Researcher: The target is a protein from Gammaproteobacteria containing a translation elongation factor EFTu/EF1A C-terminal domain, and we may be looking at just one domain of it. The site combines strand residues, including Val31, Arg78, Ile80 and Lys82, with loop residues such as Asp12, Gly33 and Tyr39.

The target sequence is: MDLVITFTSPSDGGREHLPDLLGGQYRPHVVDGRPRDEYLGVQFVGCSVTPDFNVEIPVTVRLPYKGVDYSAPKVGARFIIKEGGKTVGGGRVAKL

The starting binder, a nanobody, is: EVQLVESGGGLVQAGGSLRLSCVASGITIKNDALAWYRQPPGNERDWVATIIASKLEYADSVKGRFTVSRDNAKNTLYLQMNSLEPEDTATYYCWDFENRIWGQGTLVTVSS

The two are predicted to dock like this:
Amino acid sequence: MDLVITFTSPSDGGREHLPDLLGGQYRPHVVDGRPRDEYLGVQFVGCSVTPDFNVEIPVTVRLPYKGVDYSAPKVGARFIIKEGGKTVGGGRVAKL
Amino acid sequence: EVQLVESGGGLVQAGGSLRLSCVASGITIKNDALAWYRQPPGNERDWVATIIASKLEYADSVKGRFTVSRDNAKNTLYLQMNSLEPEDTATYYCWDFENRIWGQGTLVTVSS
């Protein structure tokens, strides 16, 4: 699944440093406009640009967790990115 | 108890303006990622605009006509809608991504 994301800068309350988007170790949650019992865990596995705060970043994610309802993502769907209770950015679905 | 309550909807002539309010209670929305959605009659709920921290994004269909703002003192999200068109007729909902709650909606009817 391909996303376009933006990380919120530290001055706006986001992350102090950008995460590693390539190694498969960055596994935040996304929250969209659907009611559901849990946040959607995603695994970042690809990025074709040099990431920076407050710019759009094309990324590739995997949907790794069984039993999580991933059935709703549509191209253009909007979401926020959470690390525990902290919102670190947002984005949209670019390609399924 | 956590609630979002939309208000300000009504009947307006094409070319007119409305200001919608979304008042939060039971939570503080100051730092929340928030959005406006709308549901035209007989259709799915469509994204209108999002505010994340200081960043605002708008659907192409409303850019230049709609403005989102937040008044933290009043715990309220606003949608200023100008140059309204009949295609803007919908029930408008606010959404809090952090708390995952919807308001009850406010109906906007734009007549030609």

Modeller: Numbering runs sequentially along each chain, with no antibody scheme. All structures and outcomes are computed rather than measured, so a change in binding means a change in the predicted interface. Each step is compared with the parent, the best design so far.

Researcher: What does Ala53Pro/Arg100Gly do to the binder?

Modeller: The modelled interface deteriorates sharply. In the parent, Ala53 in CDR2 rests against target Asp12, while Arg100 in CDR3 lies on target Val31 and Tyr39 and hydrogen-bonds to the backbone of Arg36. The variant has no reliable placement. Proline stiffens one loop and glycine loosens the other, and either could be responsible.

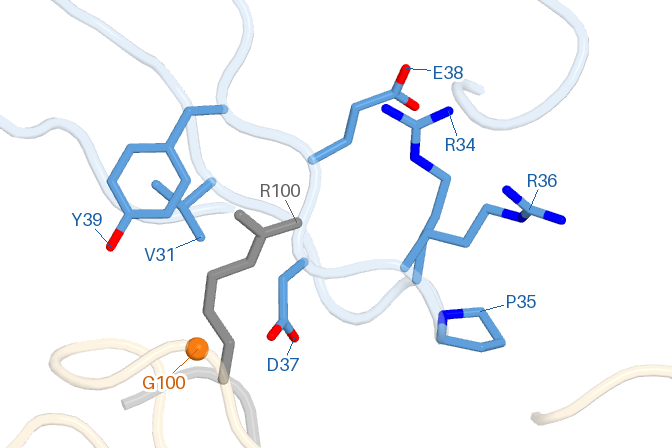
Arg100Gly near Val31, Arg36 and Tyr39, with the old side chain in gray, the new one in orange and target residues in blue. Here and below, any dashes link polar atoms that lie close in one sampled model; only those that persist from model to model count as bonds in the text.

Researcher: And Phe97Met, in CDR3?

Modeller: It is strongly disfavored by the calculation. Phe97 covers target Val31, Asp32, Phe79 and Ile80, a largely hydrophobic patch, and with methionine the docking becomes uncertain. Methionine is also greasy, so I infer that the flat, rigid shape of the ring matters.

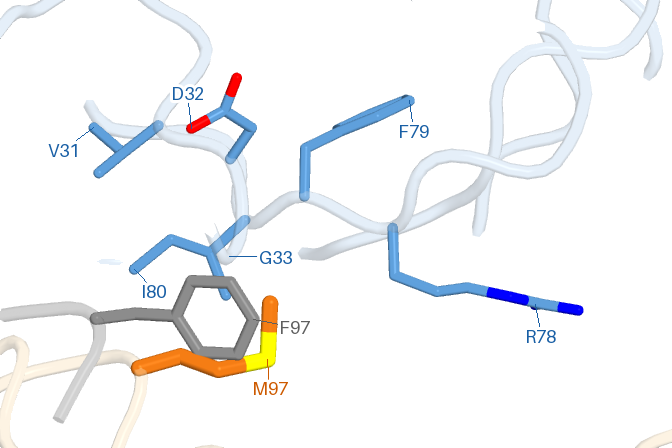
Phe97Met with target Val31, Asp32, Phe79 and Ile80.

Researcher: What about Ser54Tyr/Phe97Tyr?

Modeller: That pair is computed to be very unfavorable. Ser54 in CDR2 hydrogen-bonds to target Asp12, and tyrosine carries its hydroxyl much farther out. At 97 the ring survives but brings a polar group to the hydrophobic patch. No dependable complex emerges to separate these effects.

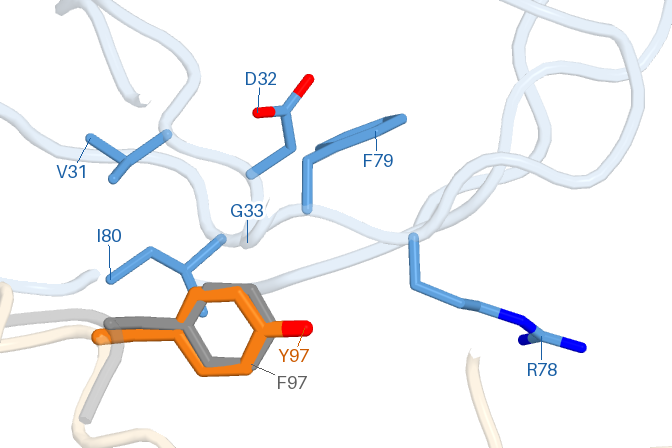
Phe97Tyr with target Val31, Phe79 and Ile80.

Researcher: How does Ser54Leu fare alone?

Modeller: The modelled interface deteriorates greatly, and the binder's position is left in doubt. Leucine cannot donate serine's side-chain hydrogen bond to target Asp12, and a bulky hydrocarbon is probably a poor neighbour for that carboxylate.

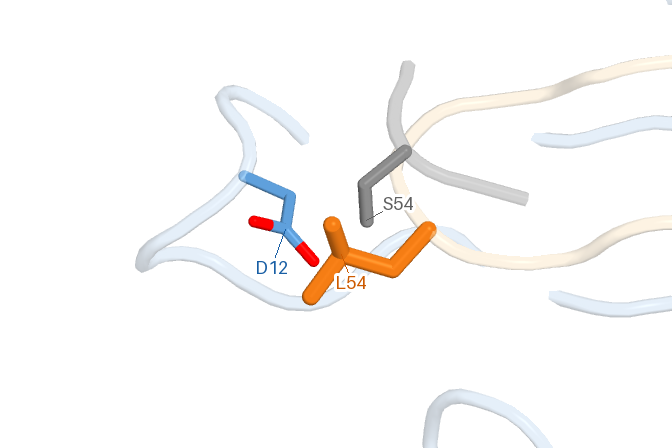
Ser54Leu beside target Asp12.

Researcher: What happens with Ala33Ile/Arg100Asn?

Modeller: The calculation disfavors it heavily. Binder Ala33 in CDR1 touches target Ile80, where a branched side chain might crowd the fit. Asparagine at 100 lacks arginine's reach toward the backbone of target Arg36. With no trustworthy arrangement, neither substitution can be singled out.

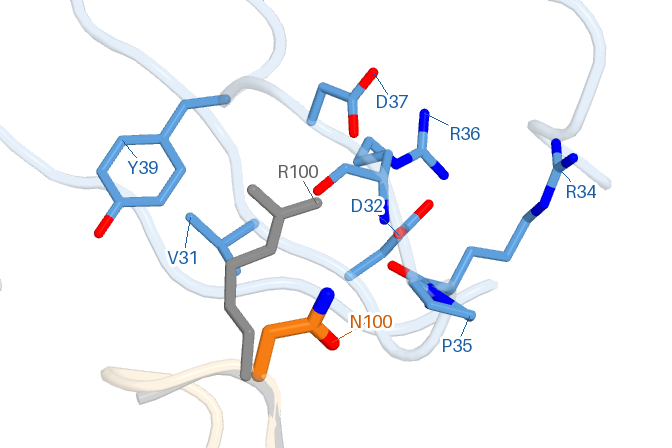
Arg100Asn, laid onto the earlier design's pose, near target Val31, Arg36 and Tyr39.

Researcher: And Ala53Gly/Glu98Asp?

Modeller: This is computed to be unfavorable, and the pose is uncertain. Glu98 in CDR3 forms a salt bridge with target Lys82 and a hydrogen bond with Thr87. Aspartate keeps the charge but may be too short to serve both. Glycine also removes the methyl group beside target Asp12, so the cause is ambiguous.

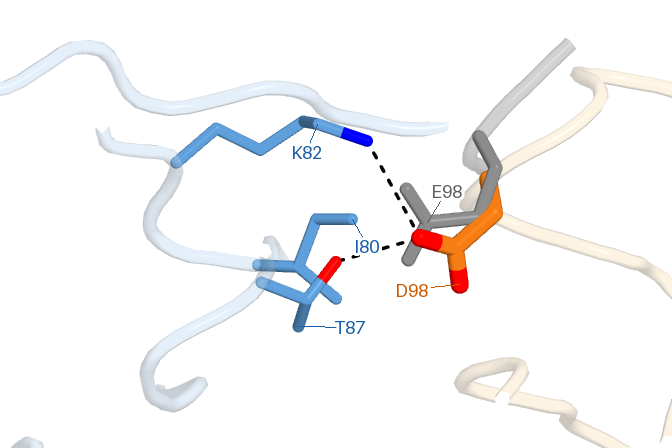
Glu98Asp with target Ile80, Lys82 and Thr87.

Researcher: What does Arg100Val give?

Modeller: A large deterioration in the modelled interface, with no convincing placement. Valine cannot make arginine's hydrogen bond to the target Arg36 backbone or stretch as far across Val31 and Tyr39. This parent may lean on those contacts, or the branching may be awkward in CDR3.

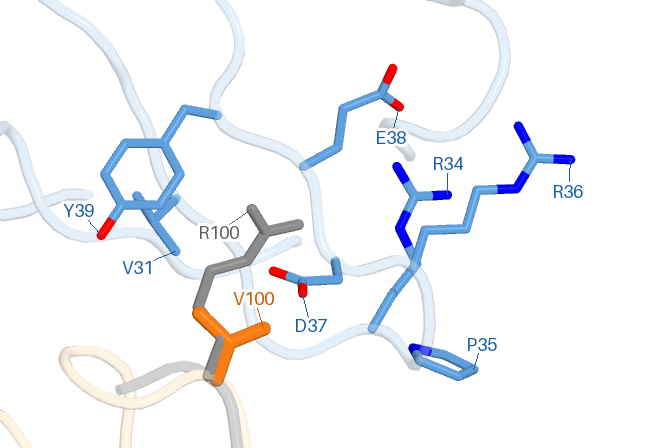
Arg100Val near target Val31, Arg36 and Tyr39.

Researcher: How about Ala33Leu/Phe97Leu?

Modeller: The pair is strongly disfavored by the calculation. Both original side chains meet target Ile80, and here one grows while the other loses its ring. Moving hydrophobic bulk around in this way may spoil the fit, though the predicted complex is too uncertain to show it.

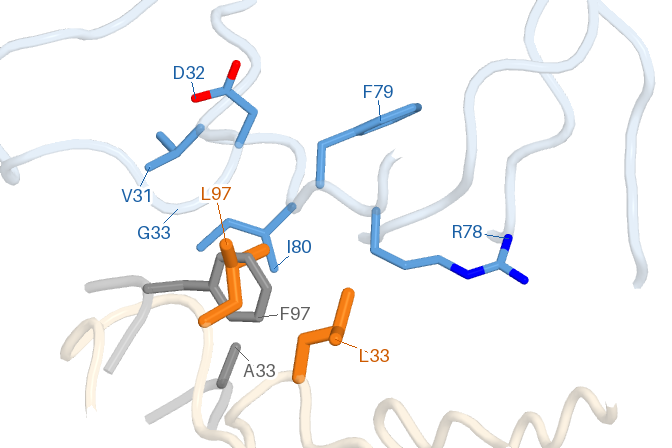
Phe97Leu and Ala33Leu with target Val31, Phe79 and Ile80.

Researcher: What follows from reversing a charge with Arg100Glu?

Modeller: The result is computed to be very unfavorable, without a settled binding mode. Glutamate cannot donate the hydrogen bond arginine makes to the target Arg36 backbone. It may also be repelled by target Asp37 and Glu38 in the same stretch.

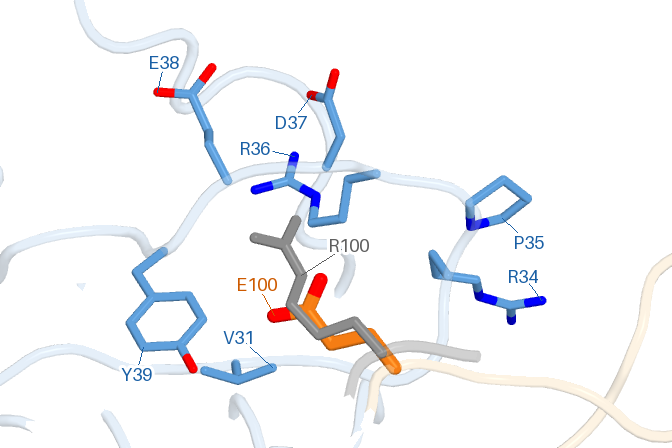
Arg100Glu near target Arg36, Asp37, Glu38 and Tyr39.

Researcher: And Ser54Pro?

Modeller: The modelled interface deteriorates, though less than with leucine, and the docking is again unclear. Proline has neither a hydroxyl nor a backbone NH to offer target Asp12. Together, the two single substitutions suggest that serine's hydrogen bond is useful.

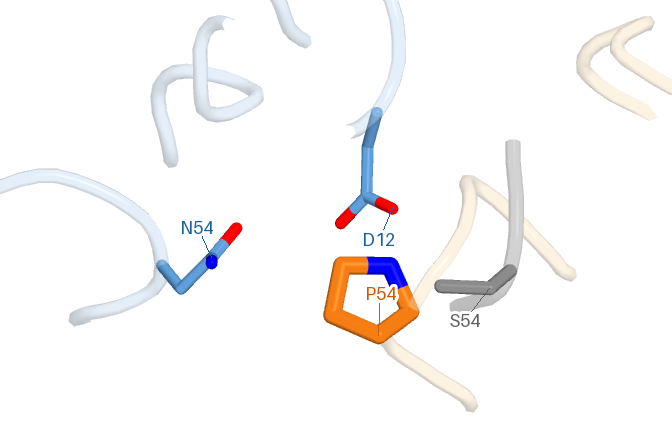
Ser54Pro with target Asp12 and Asn54.

Researcher: What about Phe97Met/Arg100Ala?

Modeller: It is disfavored by a wide margin, and no reliable pose results. CDR3 gives up both the ring and the arginine that lie against target Val31. Phe97Met alone already causes a large predicted loss, so this step says little about the alanine.

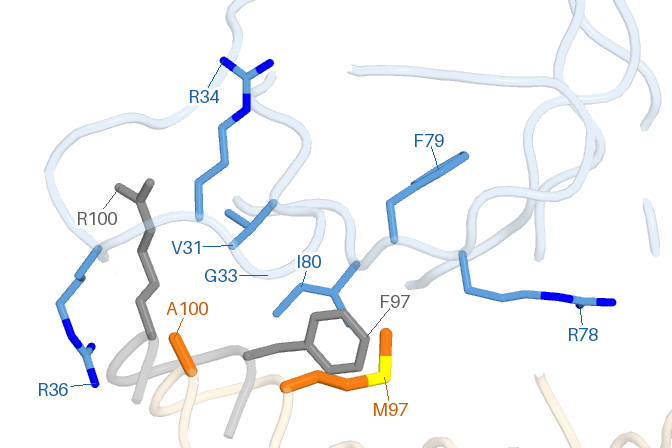
Phe97Met and Arg100Ala with target Val31, Arg36, Phe79 and Ile80.

Researcher: And Lys55Trp/Arg100Ala?

Modeller: The modelled interface improves, and this becomes the parent. Lys55 in CDR2 only grazes target Asn54, whereas Trp55 spreads over target Thr6, Thr8 and Asp12. Ala100 gives up arginine's contacts and rests on target Gly33. Binder Ile52 shifts from target Ile80 to Thr87 and Gly89, while Phe97 leaves target Asp32 and framework Trp102 leaves target Gly33.

The broad indole ring plausibly supplies a new anchor, but neither substitution appears alone, so the credit belongs to the pair. Arginine at 100 is evidently dispensable in this setting.

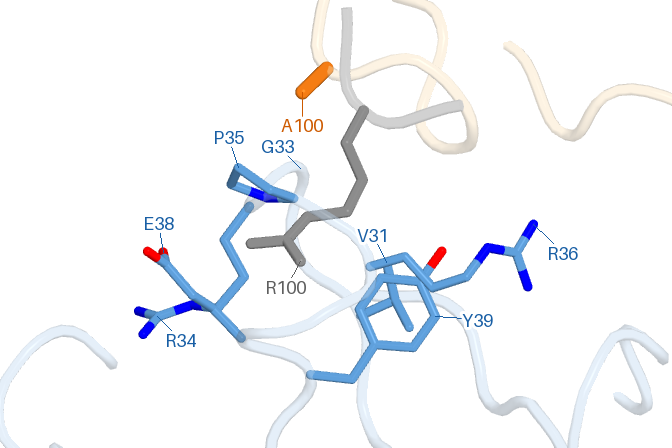
Arg100Ala near target Val31, Gly33, Arg36 and Tyr39.

Researcher: What does Ile52His do to that parent?

Modeller: It is computed to be highly unfavorable. Ile52 in CDR2 sits against target Thr87 and Gly89, and with histidine the binder has no clear position. A nonpolar side chain probably suits this strand surface better than a polar ring that needs hydrogen-bond partners.

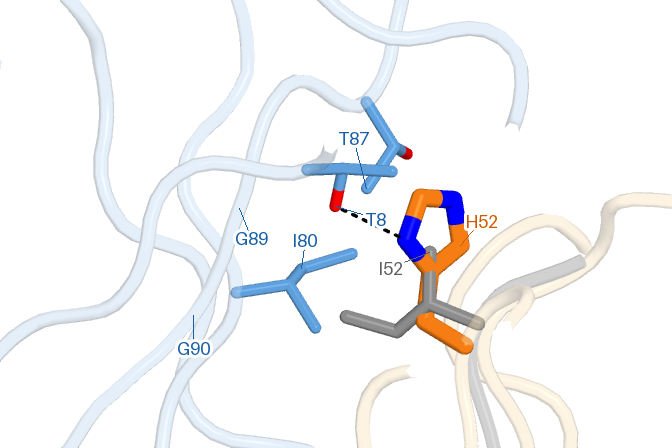
Ile52His with target Thr8, Ile80, Thr87 and Gly89.

Researcher: And Ala33Leu/Trp95Asp?

Modeller: The calculation strongly disfavors the combination and yields no credible complex. Trp95 in CDR3 covers target Gly33, which has no side chain to pair with a charge, and aspartate would also be near target Asp32. Leucine may meanwhile crowd target Ile80. Either could explain the loss.

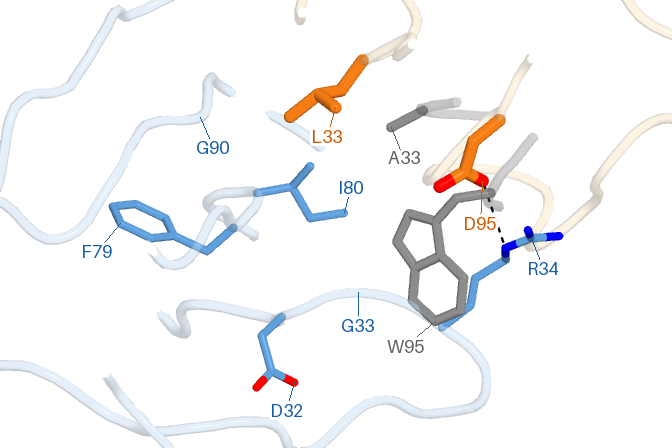
Ala33Leu and Trp95Asp with target Asp32, Gly33 and Ile80.

Researcher: How does Phe97Tyr/Glu98Ser turn out?

Modeller: The modelled interface deteriorates. Tyr97 keeps target Ile80 but exchanges Phe79 for Asp32. Ser98 merely brushes target Lys82, losing the salt bridge and the hydrogen bond to Thr87. Binder Ser54 gains a backbone hydrogen bond to target Asp12, but Trp55 loses that residue and Ala100 loses target Gly33. The missing charge pair is a plausible cause, although tyrosine may contribute.

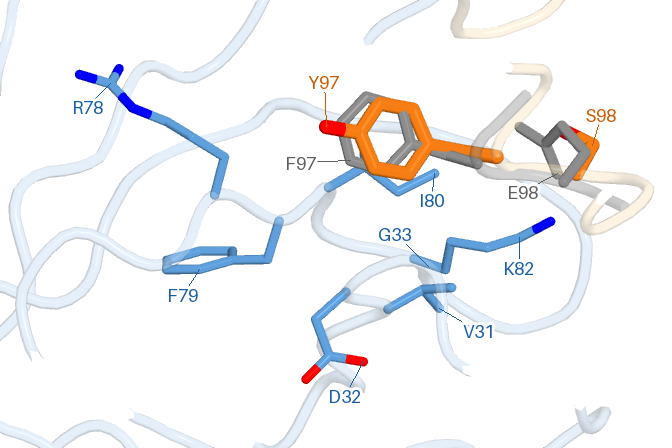
Phe97Tyr and Glu98Ser with target Asp32, Phe79, Ile80 and Lys82.

Researcher: What about Glu57Asp/Trp95Leu?

Modeller: This is favored by the calculation and is carried forward. Glu57 in CDR2 forms a salt bridge with target Arg78 but lies close to the like charge of target Glu56. The shorter Asp57 keeps the bridge without that close approach in this prediction. Leu95 still covers target Gly33, so a large ring is not required there, and Phe97 regains target Asp32. Reduced repulsion or an easier CDR3 fit could account for the gain.

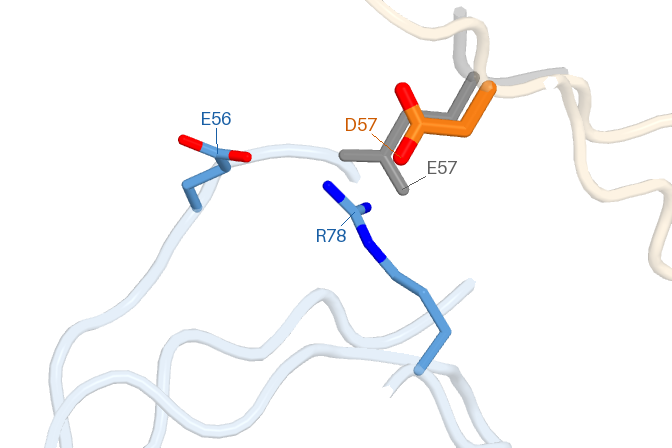
Glu57Asp with target Glu56 and Arg78.

Researcher: And Ala33Ser?

Modeller: The modelled interface improves, making this the new parent. Binder Ser33 touches target Ile80 just as alanine does. Phe97 picks up target Val31, while Ala53 loses target Asp12. The hydroxyl shows no hydrogen bond to the target, so the contacts do not clearly explain the gain.

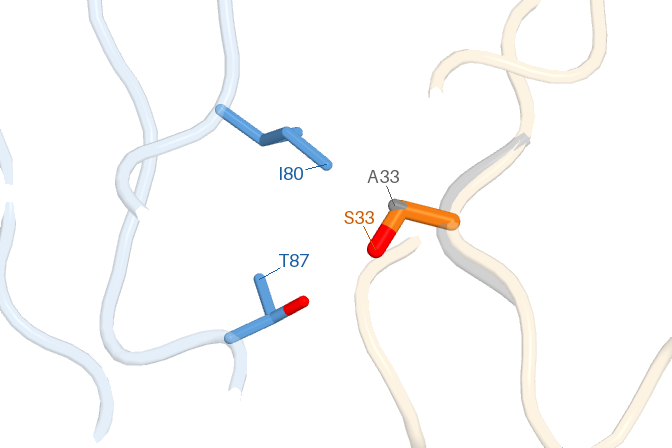
Binder Ala33Ser with target Ile80 and Thr87.

Researcher: What does Ser33Gly do?

Modeller: The modelled interface is essentially unchanged, and serine stays. The binder's glycine hardly reaches target Ile80. Ala53 recovers target Asp12, while Trp55 loses it and Leu95 comes away from target Gly33. Since glycine does about as well as serine, being small may matter more here than having a hydroxyl.

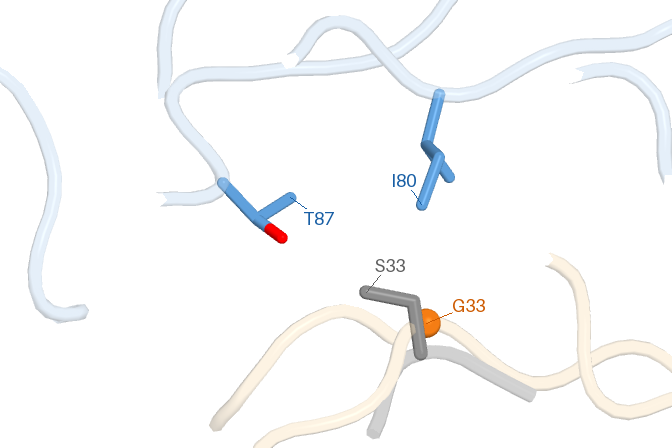
Binder Ser33Gly with target Ile80 and Thr87.

Researcher: And Phe97Leu by itself?

Modeller: It is computed to be unfavorable, so phenylalanine stays. Leu97 retains target Asp32 and Ile80 but no longer reaches Val31 or Phe79. Nearby, Glu98 loses its packing against target Ile80 and Lys82, and Ala53 takes over from Trp55 at target Asp12. As with methionine, hydrophobicity seems insufficient without the ring's breadth.

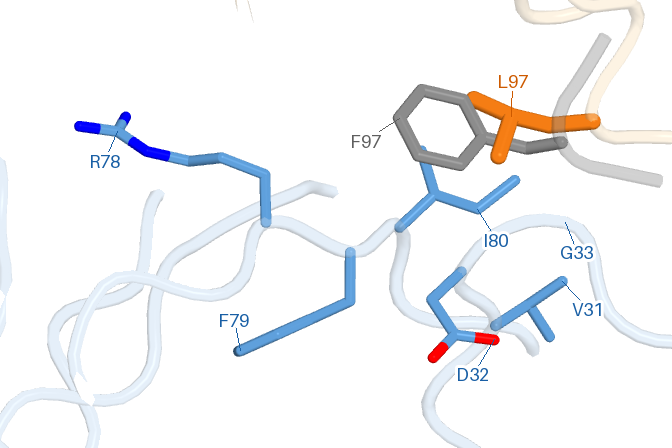
Phe97Leu with target Val31, Asp32, Phe79 and Ile80.

Researcher: Which design comes out best overall?

Modeller: The one carrying Ala33Ser/Lys55Trp/Glu57Asp/Trp95Leu/Arg100Ala. Its modelled interface is far better than the starting one and is confidently placed, though real binding remains unknown.

Its sequence is: EVQLVESGGGLVQAGGSLRLSCVASGITIKNDSLAWYRQPPGNERDWVATIIASWLDYADSVKGRFTVSRDNAKNTLYLQMNSLEPEDTATYYCLDFENAIWGQGTLVTVSS

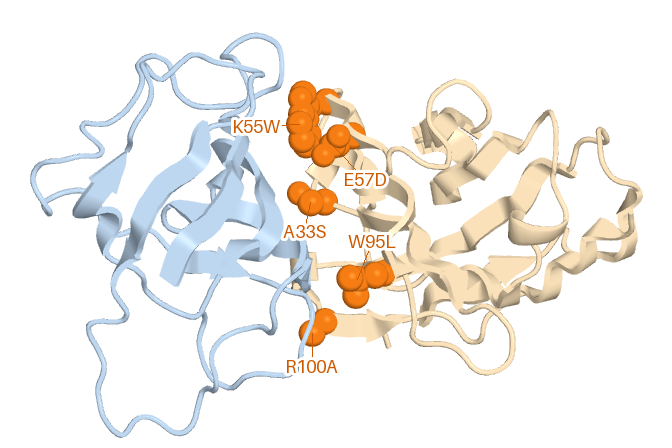
The whole final complex, with the target in pale blue, the binder in pale orange and the side chains that differ from the start as orange spheres.

Researcher: So what does this target want from a binder?

Modeller: The predictions favor hydrophobic coverage of its strands, supported by polar pairings. Binder Phe97 spans target Val31, Asp32, Phe79 and Ile80, and Ile52 lies against target Thr8, Ile80, Thr87 and Gly89. The best design also lays Trp55 across target Thr6, Thr8 and Asp12, puts a small residue at 33 beside target Ile80, and sets the nonpolar Leu95 and Ala100 against target Gly33.

Among polar contacts, the predictions favor Ser54 hydrogen-bonding to target Asp12, and acids facing the target's basic residues. Glu98 pairs with target Lys82 and also hydrogen-bonds to Thr87 and, through a backbone contact, to Tyr39. Asp57 pairs with target Arg78, although it is near target Glu56 in the final model, so that repulsion may persist. The framework contributes Glu44 against target Lys74 and Trp47 against Arg78, neither of which is varied.

The clearest things to avoid are methionine or leucine at binder position 97, histidine at 52, and leucine or proline at 54. Valine and glutamate at 100 are disfavored in the starting design. Bulk at 33, a shorter side chain at 98 and aspartate at 95 also look unfavorable in the calculation, but that evidence comes only from paired substitutions.